Target, a DUF4783 domain-containing protein from Reichenbachiella: MKKSLLLAFTFLIALASYGQSTTDNVKLAMNAGSAKELIKYFNEVTELKIDDAGANYSKIQAESVLREFFQQNQVENFDYIHKGSSPEGLKYNIGMYNAKSGTYRVVILLKEVKGEYVVDTMNFNRE

Starting design, a 65-residue minibinder: SEPPLTPEQLESLLRMVKKALFERFEERKAAAGSEGEVAAALAAYRDDVRVLTADLVNLFNEQHQ

A model of the two together, with the target as the first chain:
């Protein structure tokens, strides 16, 4: 492959990455109520808790837990109320998950792994 | 509604963030090749805790004004 074509392809991949953040994609997945979409942004092992019940889960285990949560708590709206970051690049987001069943405050910790932000921790607490 | 953080929720959030920051410090310490790199990792951890604590306390105070 010619060097100019490879450089153009690499640039297009970089532009696509800059067009969407993990923070934005988590919000989209939450508003879709889709466990399958959401776990795409999880670390290989993620601490997931719902009302203080949970553990460190693999993606497959987290998907099962989230699928049950979304089925029992069908989303009406999810939006962030606060976003923060540390000098070392840890990001934390606080959002409100509104469902017909009730409202949850969601705390999401993101960390950088191999140049990509992934969900390290996600905590749902009923308001 | 979107209620403000309670003191208990603030404390829980601070614990969660501090735990995640400490785990990253431990990873950097384990990967460090010199005492200088360990010292830098510890300094970074202390700065992160200070900055995030201040940010969360500020959020809490703003919600209660």
């Amino acid at each position: 492959m010619k060097k100019s074509l490879l450089l153009a392809f690499t640039f297009l991949i970089a532009l696509a990455s800059y067009g969407q953040s993990t923070t934005d994609n988590v919000k989209l997945a939450m508003n879709a109520g889709s466990a399958k979409e959401l776990i795409k942004y999880f670390n290989e092992v993620t601490e997931l808790k719902i009302d203080d019940a949970g553990a460190n889960y693999s993606k497959i285990q987290a998907e099962s837990v989230l699928r049950e949560f979304f089925q029992q708590n069908q989303v009406e709206n999810f939006d962030y109320i606060h976003k923060g970051s540390s000098p070392e690049g840890l990001k934390y987001n606080i959002g409100m998950y509104n469902a017909k069943s009730g409202t949850y405050r969601v705390v999401i910790l993101l960390k950088e792994v191999k140049g990509e932000y992934v969900v390290d921790t996600m905590n749902f607490n009923r308001e | 509604s979107e209620p403000p953080l309670t003191p208990e929720q603030l404390e829980s959030l601070l614990r969660m963030v501090k735990k995640a920051l400490f785990e990253r410090f431990e990873e950097r310490k384990a990967a460090a090749g010199s005492e200088g790199e360990v010292a830098a990792a510890l300094a970074a951890y202390r700065d992160d805790v200070r900055v995030l604590t201040a940010d969360l306390v500020n959020l809490f105070n703003e919600q209660h004004q």

The site lay mostly on the target's strands, where L90, Y92, I94, M96 and V107 offered a nonpolar surface alongside I81, H82 and R105, and extended to a loop carrying P87 and E88. The binder covered it with an N-terminal loop and two helices. All structures and binding effects below were predicted by computation, and none was measured experimentally. Each variant carried one replacement in the binder and was compared with the template, the best design up to that point.

## Variant 1: L59→F

Binder L59, in helix 2, rested against target H82. For predicted binding, L59→F was beneficial. The phenylalanine kept that contact and also reached target I81 and I94, suggesting that its broad ring covered nonpolar surface the leucine had left open. This variant became the template.

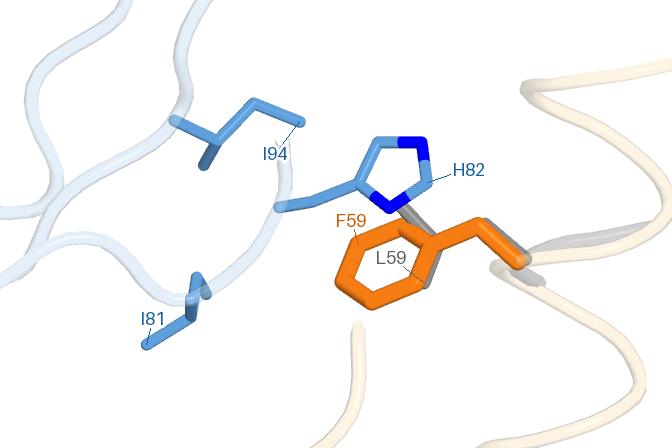
L59→F beside target I81, H82 and I94, with the old side chain gray, the new one orange and target residues blue. These views use one predicted model apiece and draw its polar contacts as dashes; the description keeps to bonds found in a majority of the models.

## Variant 2: P4→D

Binder P4, in the N-terminal loop, only grazed target R105. With P4→D, the binder was predicted to hold the target more loosely. Aspartate also just brushed R105, despite its opposite charge, while binder P3 lost target E127 and binder L52 lost target S85 and S86. Proline's stiffness may have helped position the loop, and P4 stayed.

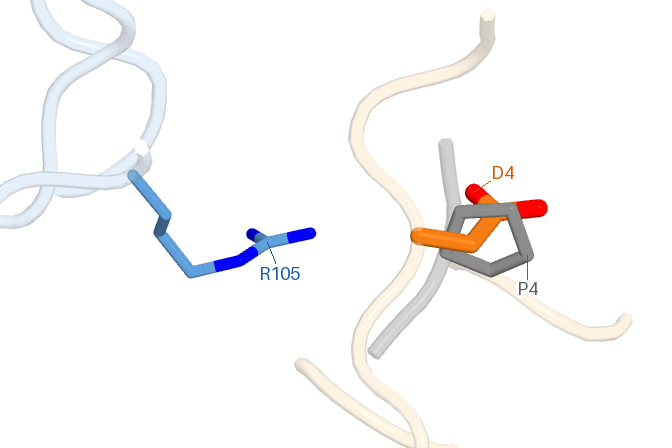
P4→D with target R105.

## Variant 3: E2→P

Binder E2, in the same loop, lay against target I81. With E2→P in place, computed binding rose. Proline touched both I81 and M96 of the target. A rigid, uncharged ring probably suited these nonpolar residues better than a flexible carboxylate-bearing side chain. P2 joined F59 in the template.

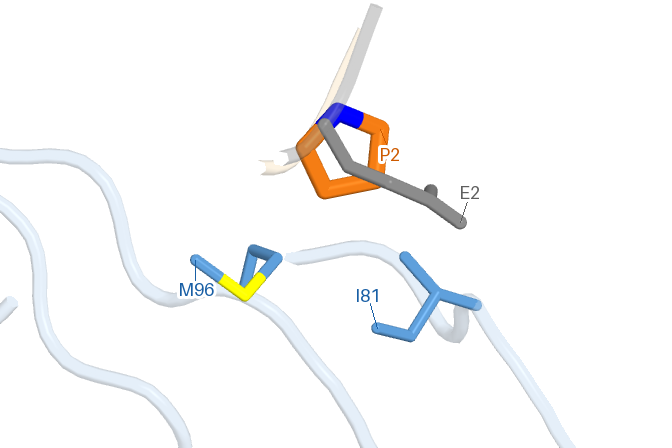
E2→P with target I81 and M96.

## Variant 4: F59→D

Binder F59 contacted target I81, H82 and I94. Against the target, the F59→D variant was predicted to perform far worse than the template. The binder could not be placed reliably, so no new contacts could be read. Exchanging a large ring for a short, charged side chain plausibly removed packing and made burial costly. F59 was retained.

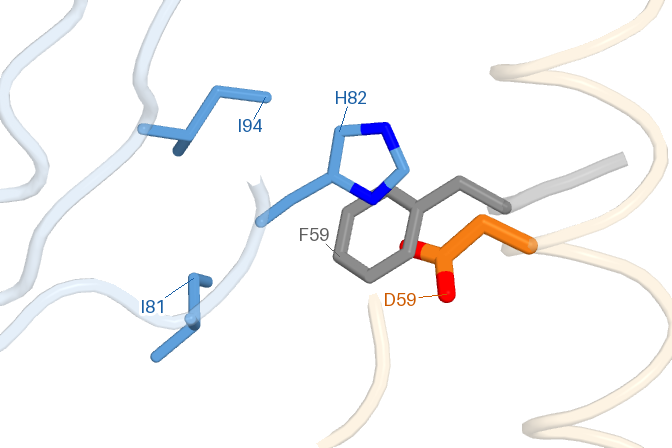
F59→D with target I81, H82 and I94.

## Variant 5: F59→I

F59→I put a branched aliphatic side chain in place of the ring that met target I81, H82 and I94. Introduced into the template, it produced a loss in modelled binding. Isoleucine reached only H82, as the original leucine had, and binder V17 lost its contact with target Y92. Nonpolar character alone seemed unable to make up for the ring's reach, and the template was unchanged.

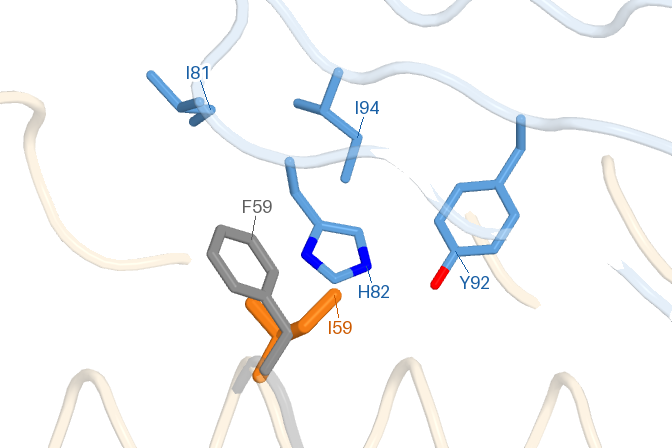
F59→I with target I81, H82, Y92 and I94.

## Variant 6: Q63→W

Binder Q63, near the end of helix 2, made only glancing contact with target R105. Once Q63→W was introduced, the predicted interaction weakened sharply. Tryptophan found no consistent partner, and binder P3, M16 and V17 lost target E127, T121 and Y92, respectively. Its bulk may have disturbed how the binder sat, though the contacts did not show how. Q63 was kept.

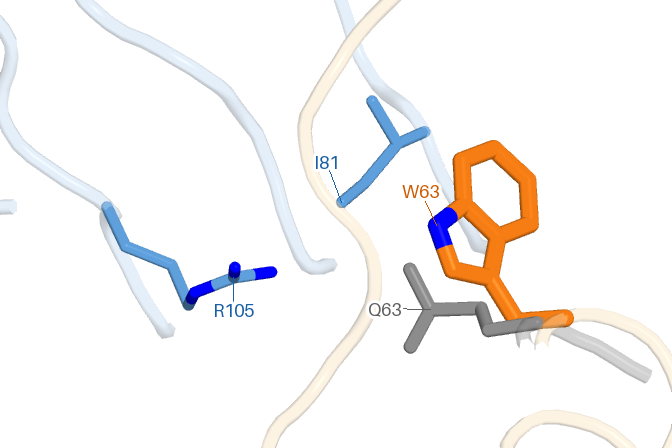
Q63→W with target I81 and R105.

## Variant 7: R28→Y

Binder R28, in helix 1, lay along target E88 and formed a salt bridge with it. For computed binding, R28→Y was harmful. Tyrosine made no lasting contact with the target. The loss of the charge pair, which a neutral ring cannot supply, was the likely cause, and R28 remained.

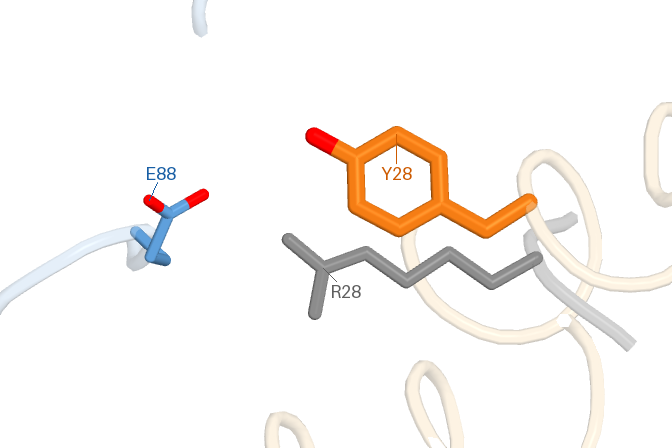
R28→Y with target E88.

## Variant 8: L56→Y

Binder L56, in helix 2, sat against target Y92. With L56→Y, the binder was expected to hold the target much more loosely. The new ring still met Y92, but binder P3, M16 and A20 lost target E127, L109 and L90, respectively. Such scattered losses suggested that tyrosine was too large here and shifted the binder. The replacement was dropped.

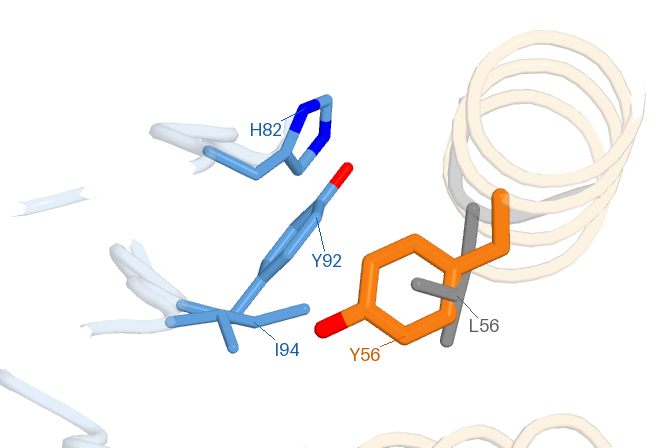
L56→Y with target H82, Y92 and I94.

## Variant 9: M16→Q

Binder M16, in helix 1, began in contact with target V107, L109, T121 and N123. With M16→Q in place, predicted binding fell steeply. Glutamine kept only V107 from that group and formed a hydrogen bond to target N125, while binder V17 and A20 lost target Y92 and L90. Although similar in length, the polar amide apparently could not replace methionine's nonpolar packing. M16 stayed.

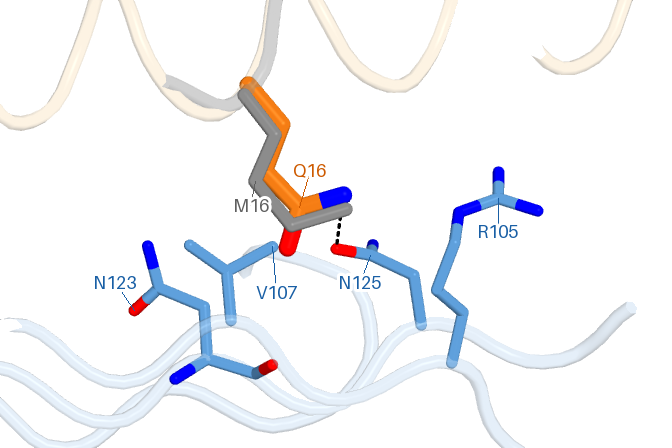
M16→Q with target R105, V107, N123 and N125, the old binder superimposed on the new pose.

## Variant 10: D55→R

Binder D55, in helix 2, formed hydrogen bonds with target H82 and Y92. The D55→R variant was predicted to perform about on par with the template. Arginine only skimmed target H82, G84, S85 and Y92. Binder V17 also lost target Y92, and binder E27 lost its salt bridge to target K111. The contacts did not explain why these losses were tolerated. The template kept D55.

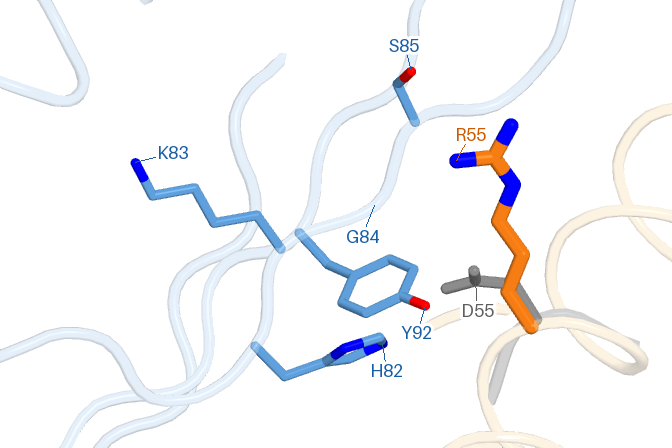
D55→R with target H82, K83, G84, S85 and Y92.

## Variant 11: L52→Q

Binder L52, in helix 2, touched target S85, S86 and Y92. Introduced into the template, L52→Q produced a loss in computed binding. Glutamine stayed against Y92 and hydrogen-bonded to S86, but binder D48 lost its hydrogen bond to the backbone of target E88, and binder V51 left target P87. The new bond probably did not repay burying an amide and unsettling the neighbouring contacts. The variant was set aside.

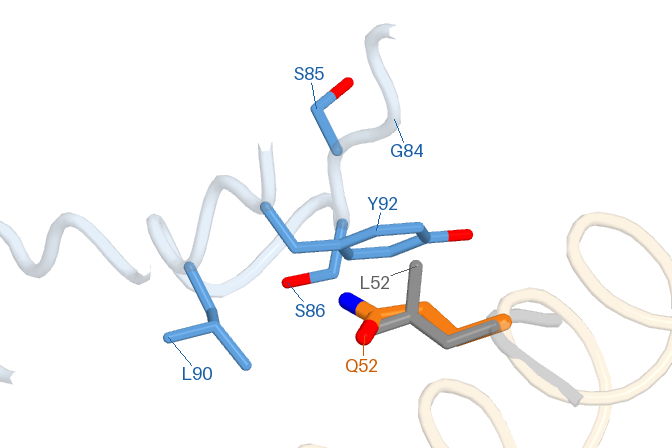
L52→Q with target G84, S85, S86, L90 and Y92.

## Variant 12: F59→N

F59→N placed a small, neutral amide where the binder's ring had covered target I81, H82 and I94. Once it was introduced, the modelled interaction weakened greatly. Asparagine touched and hydrogen-bonded to H82 but reached neither isoleucine. Binder P3 gained target M96, while binder D48 lost its hydrogen bond to target S86. Together with the aspartate result, this suggested that lost nonpolar coverage was costly even without a charge. F59 stayed.

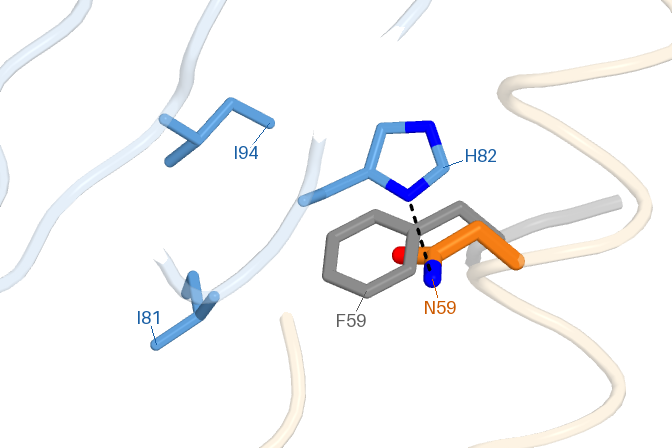
F59→N with target I81, H82 and I94.

## Variant 13: L56→V

L56→V shortened the binder side chain that leaned on target Y92. For predicted binding, the replacement was essentially inconsequential. Valine kept the contact, binder L13 and D55 gained packing against Y92, and binder P3 lost target E127. The position appeared to accept a smaller nonpolar residue much more readily than the larger tyrosine. L56 was retained.

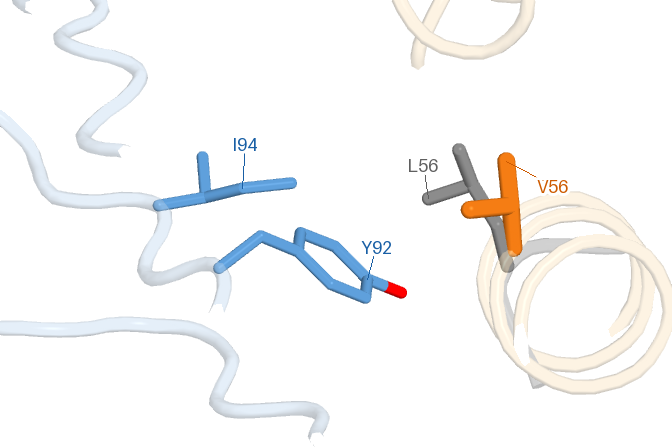
L56→V with target Y92 and I94.

## Variant 14: Q9→W

Binder Q9, in helix 1, lightly brushed target R105 and E127. With Q9→W, the binder was predicted to bind far more loosely. Tryptophan lay against target I94, R105 and V107, and binder D55 gained packing with target Y92. However, binder P2 lost target I81 and M96, and binder D48 lost its hydrogen bond to target S86 and came near the like-charged target E88. The large ring seemed to win its contacts by displacing others. Q9 was kept.

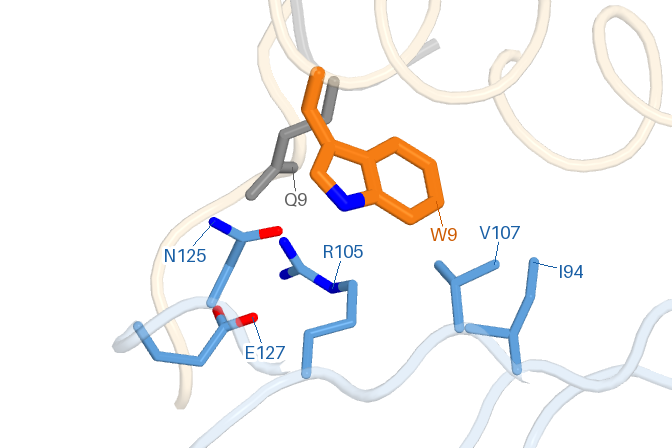
Q9→W with target I94, R105, V107, N125 and E127.

## Variant 15: Q9→E

Q9→E added a negative charge, with little change in size, where binder Q9 had grazed target R105 and E127. With it in place, computed binding stayed roughly level. Glutamate formed a salt bridge with R105, whose benefit may have been offset by the cost of shedding water or by the nearby E127. The template did not change.

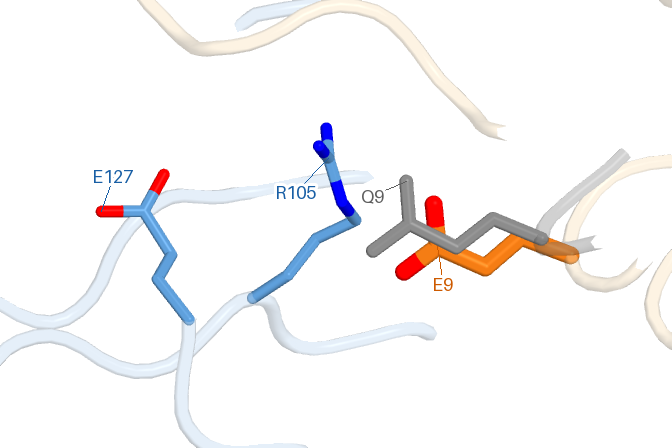
Q9→E with target R105 and E127.

## Variant 16: L5→K

Binder L5, in the N-terminal loop, rested on target R105. Introduced into the template, L5→K produced a large loss in predicted binding. Lysine formed a salt bridge with target E127 instead, and binder D55 gained packing with target Y92, but binder P2, P3 and M16 lost target I81, E127 and L109, respectively. A positive charge beside R105 may have rearranged a loop that leucine had held in place. L5 remained.

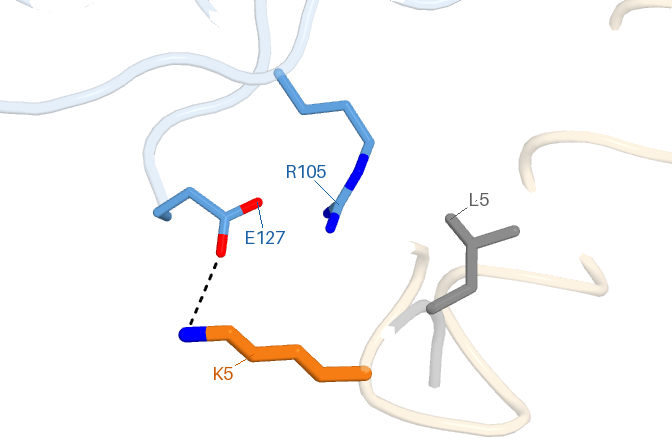
L5→K with target R105 and E127.

## Variant 17: L52→V

L52→V put a shorter nonpolar side chain where binder L52 had met target S85, S86 and Y92. Once it was introduced, the predicted interaction strengthened greatly. Valine retained S86 and Y92, binder D55 gained packing with Y92, and binder M16 lost target L109. A compact residue without glutamine's polarity may have let helix 2 settle better, although these modest contact changes did not explain the size of the gain. V52 was carried forward.

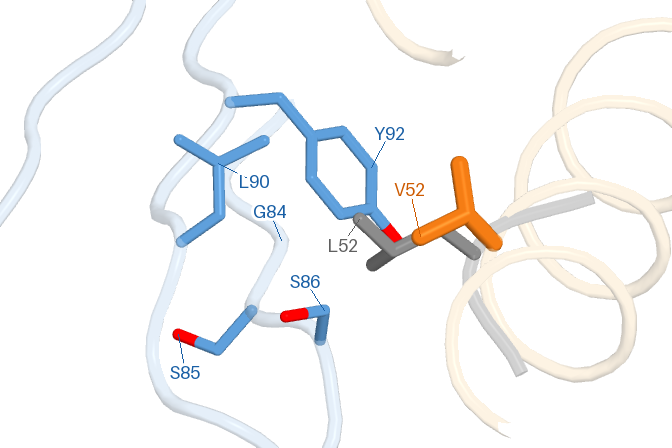
L52→V with target G84, S85, S86, L90 and Y92.

## Final design

The best design was variant 17, which carried E2→P + L52→V + L59→F. Its predicted binding was far better than that of the starting design, and its interface was modelled with confidence.

Final sequence: SPPPLTPEQLESLLRMVKKALFERFEERKAAAGSEGEVAAALAAYRDDVRVVTADLVNFFNEQHQ

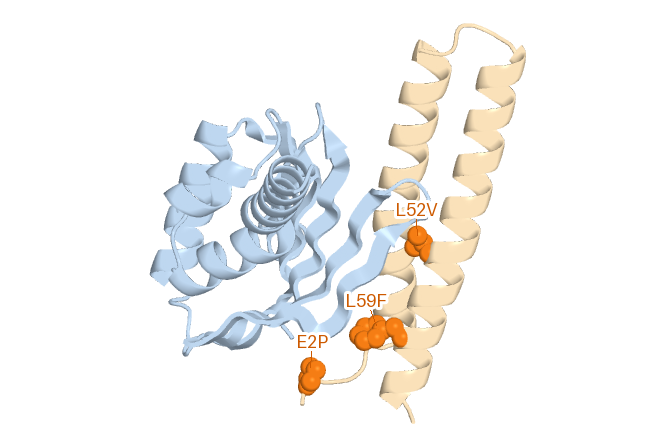
The final complex, with the target pale blue, the binder pale orange and the side chains from E2→P + L52→V + L59→F as orange spheres.

## What the target wanted

The predictions favored nonpolar side chains sized to their sites: phenylalanine at binder position 59 over target I81, H82 and I94, valine at 52 against target S86 and Y92, and leucine or valine at 56. In helix 1, they favored keeping methionine at 16 on target V107 and arginine at 28 paired with target E88. The binder's loop did best with prolines at 2 and 4 and leucine at 5. Binder L13, A20, L21, R24 and D48 also formed part of the interface, but were not varied.

The predictions disfavored polar or charged residues at binder packing positions 5, 16, 52 and 59, even when these made a new hydrogen bond or salt bridge. Glutamate at 9 and arginine at 55 were tolerated without benefit. Bulky aromatics at 9, 56 and 63 were best avoided, since each came with a large predicted loss and cost contacts elsewhere in the interface.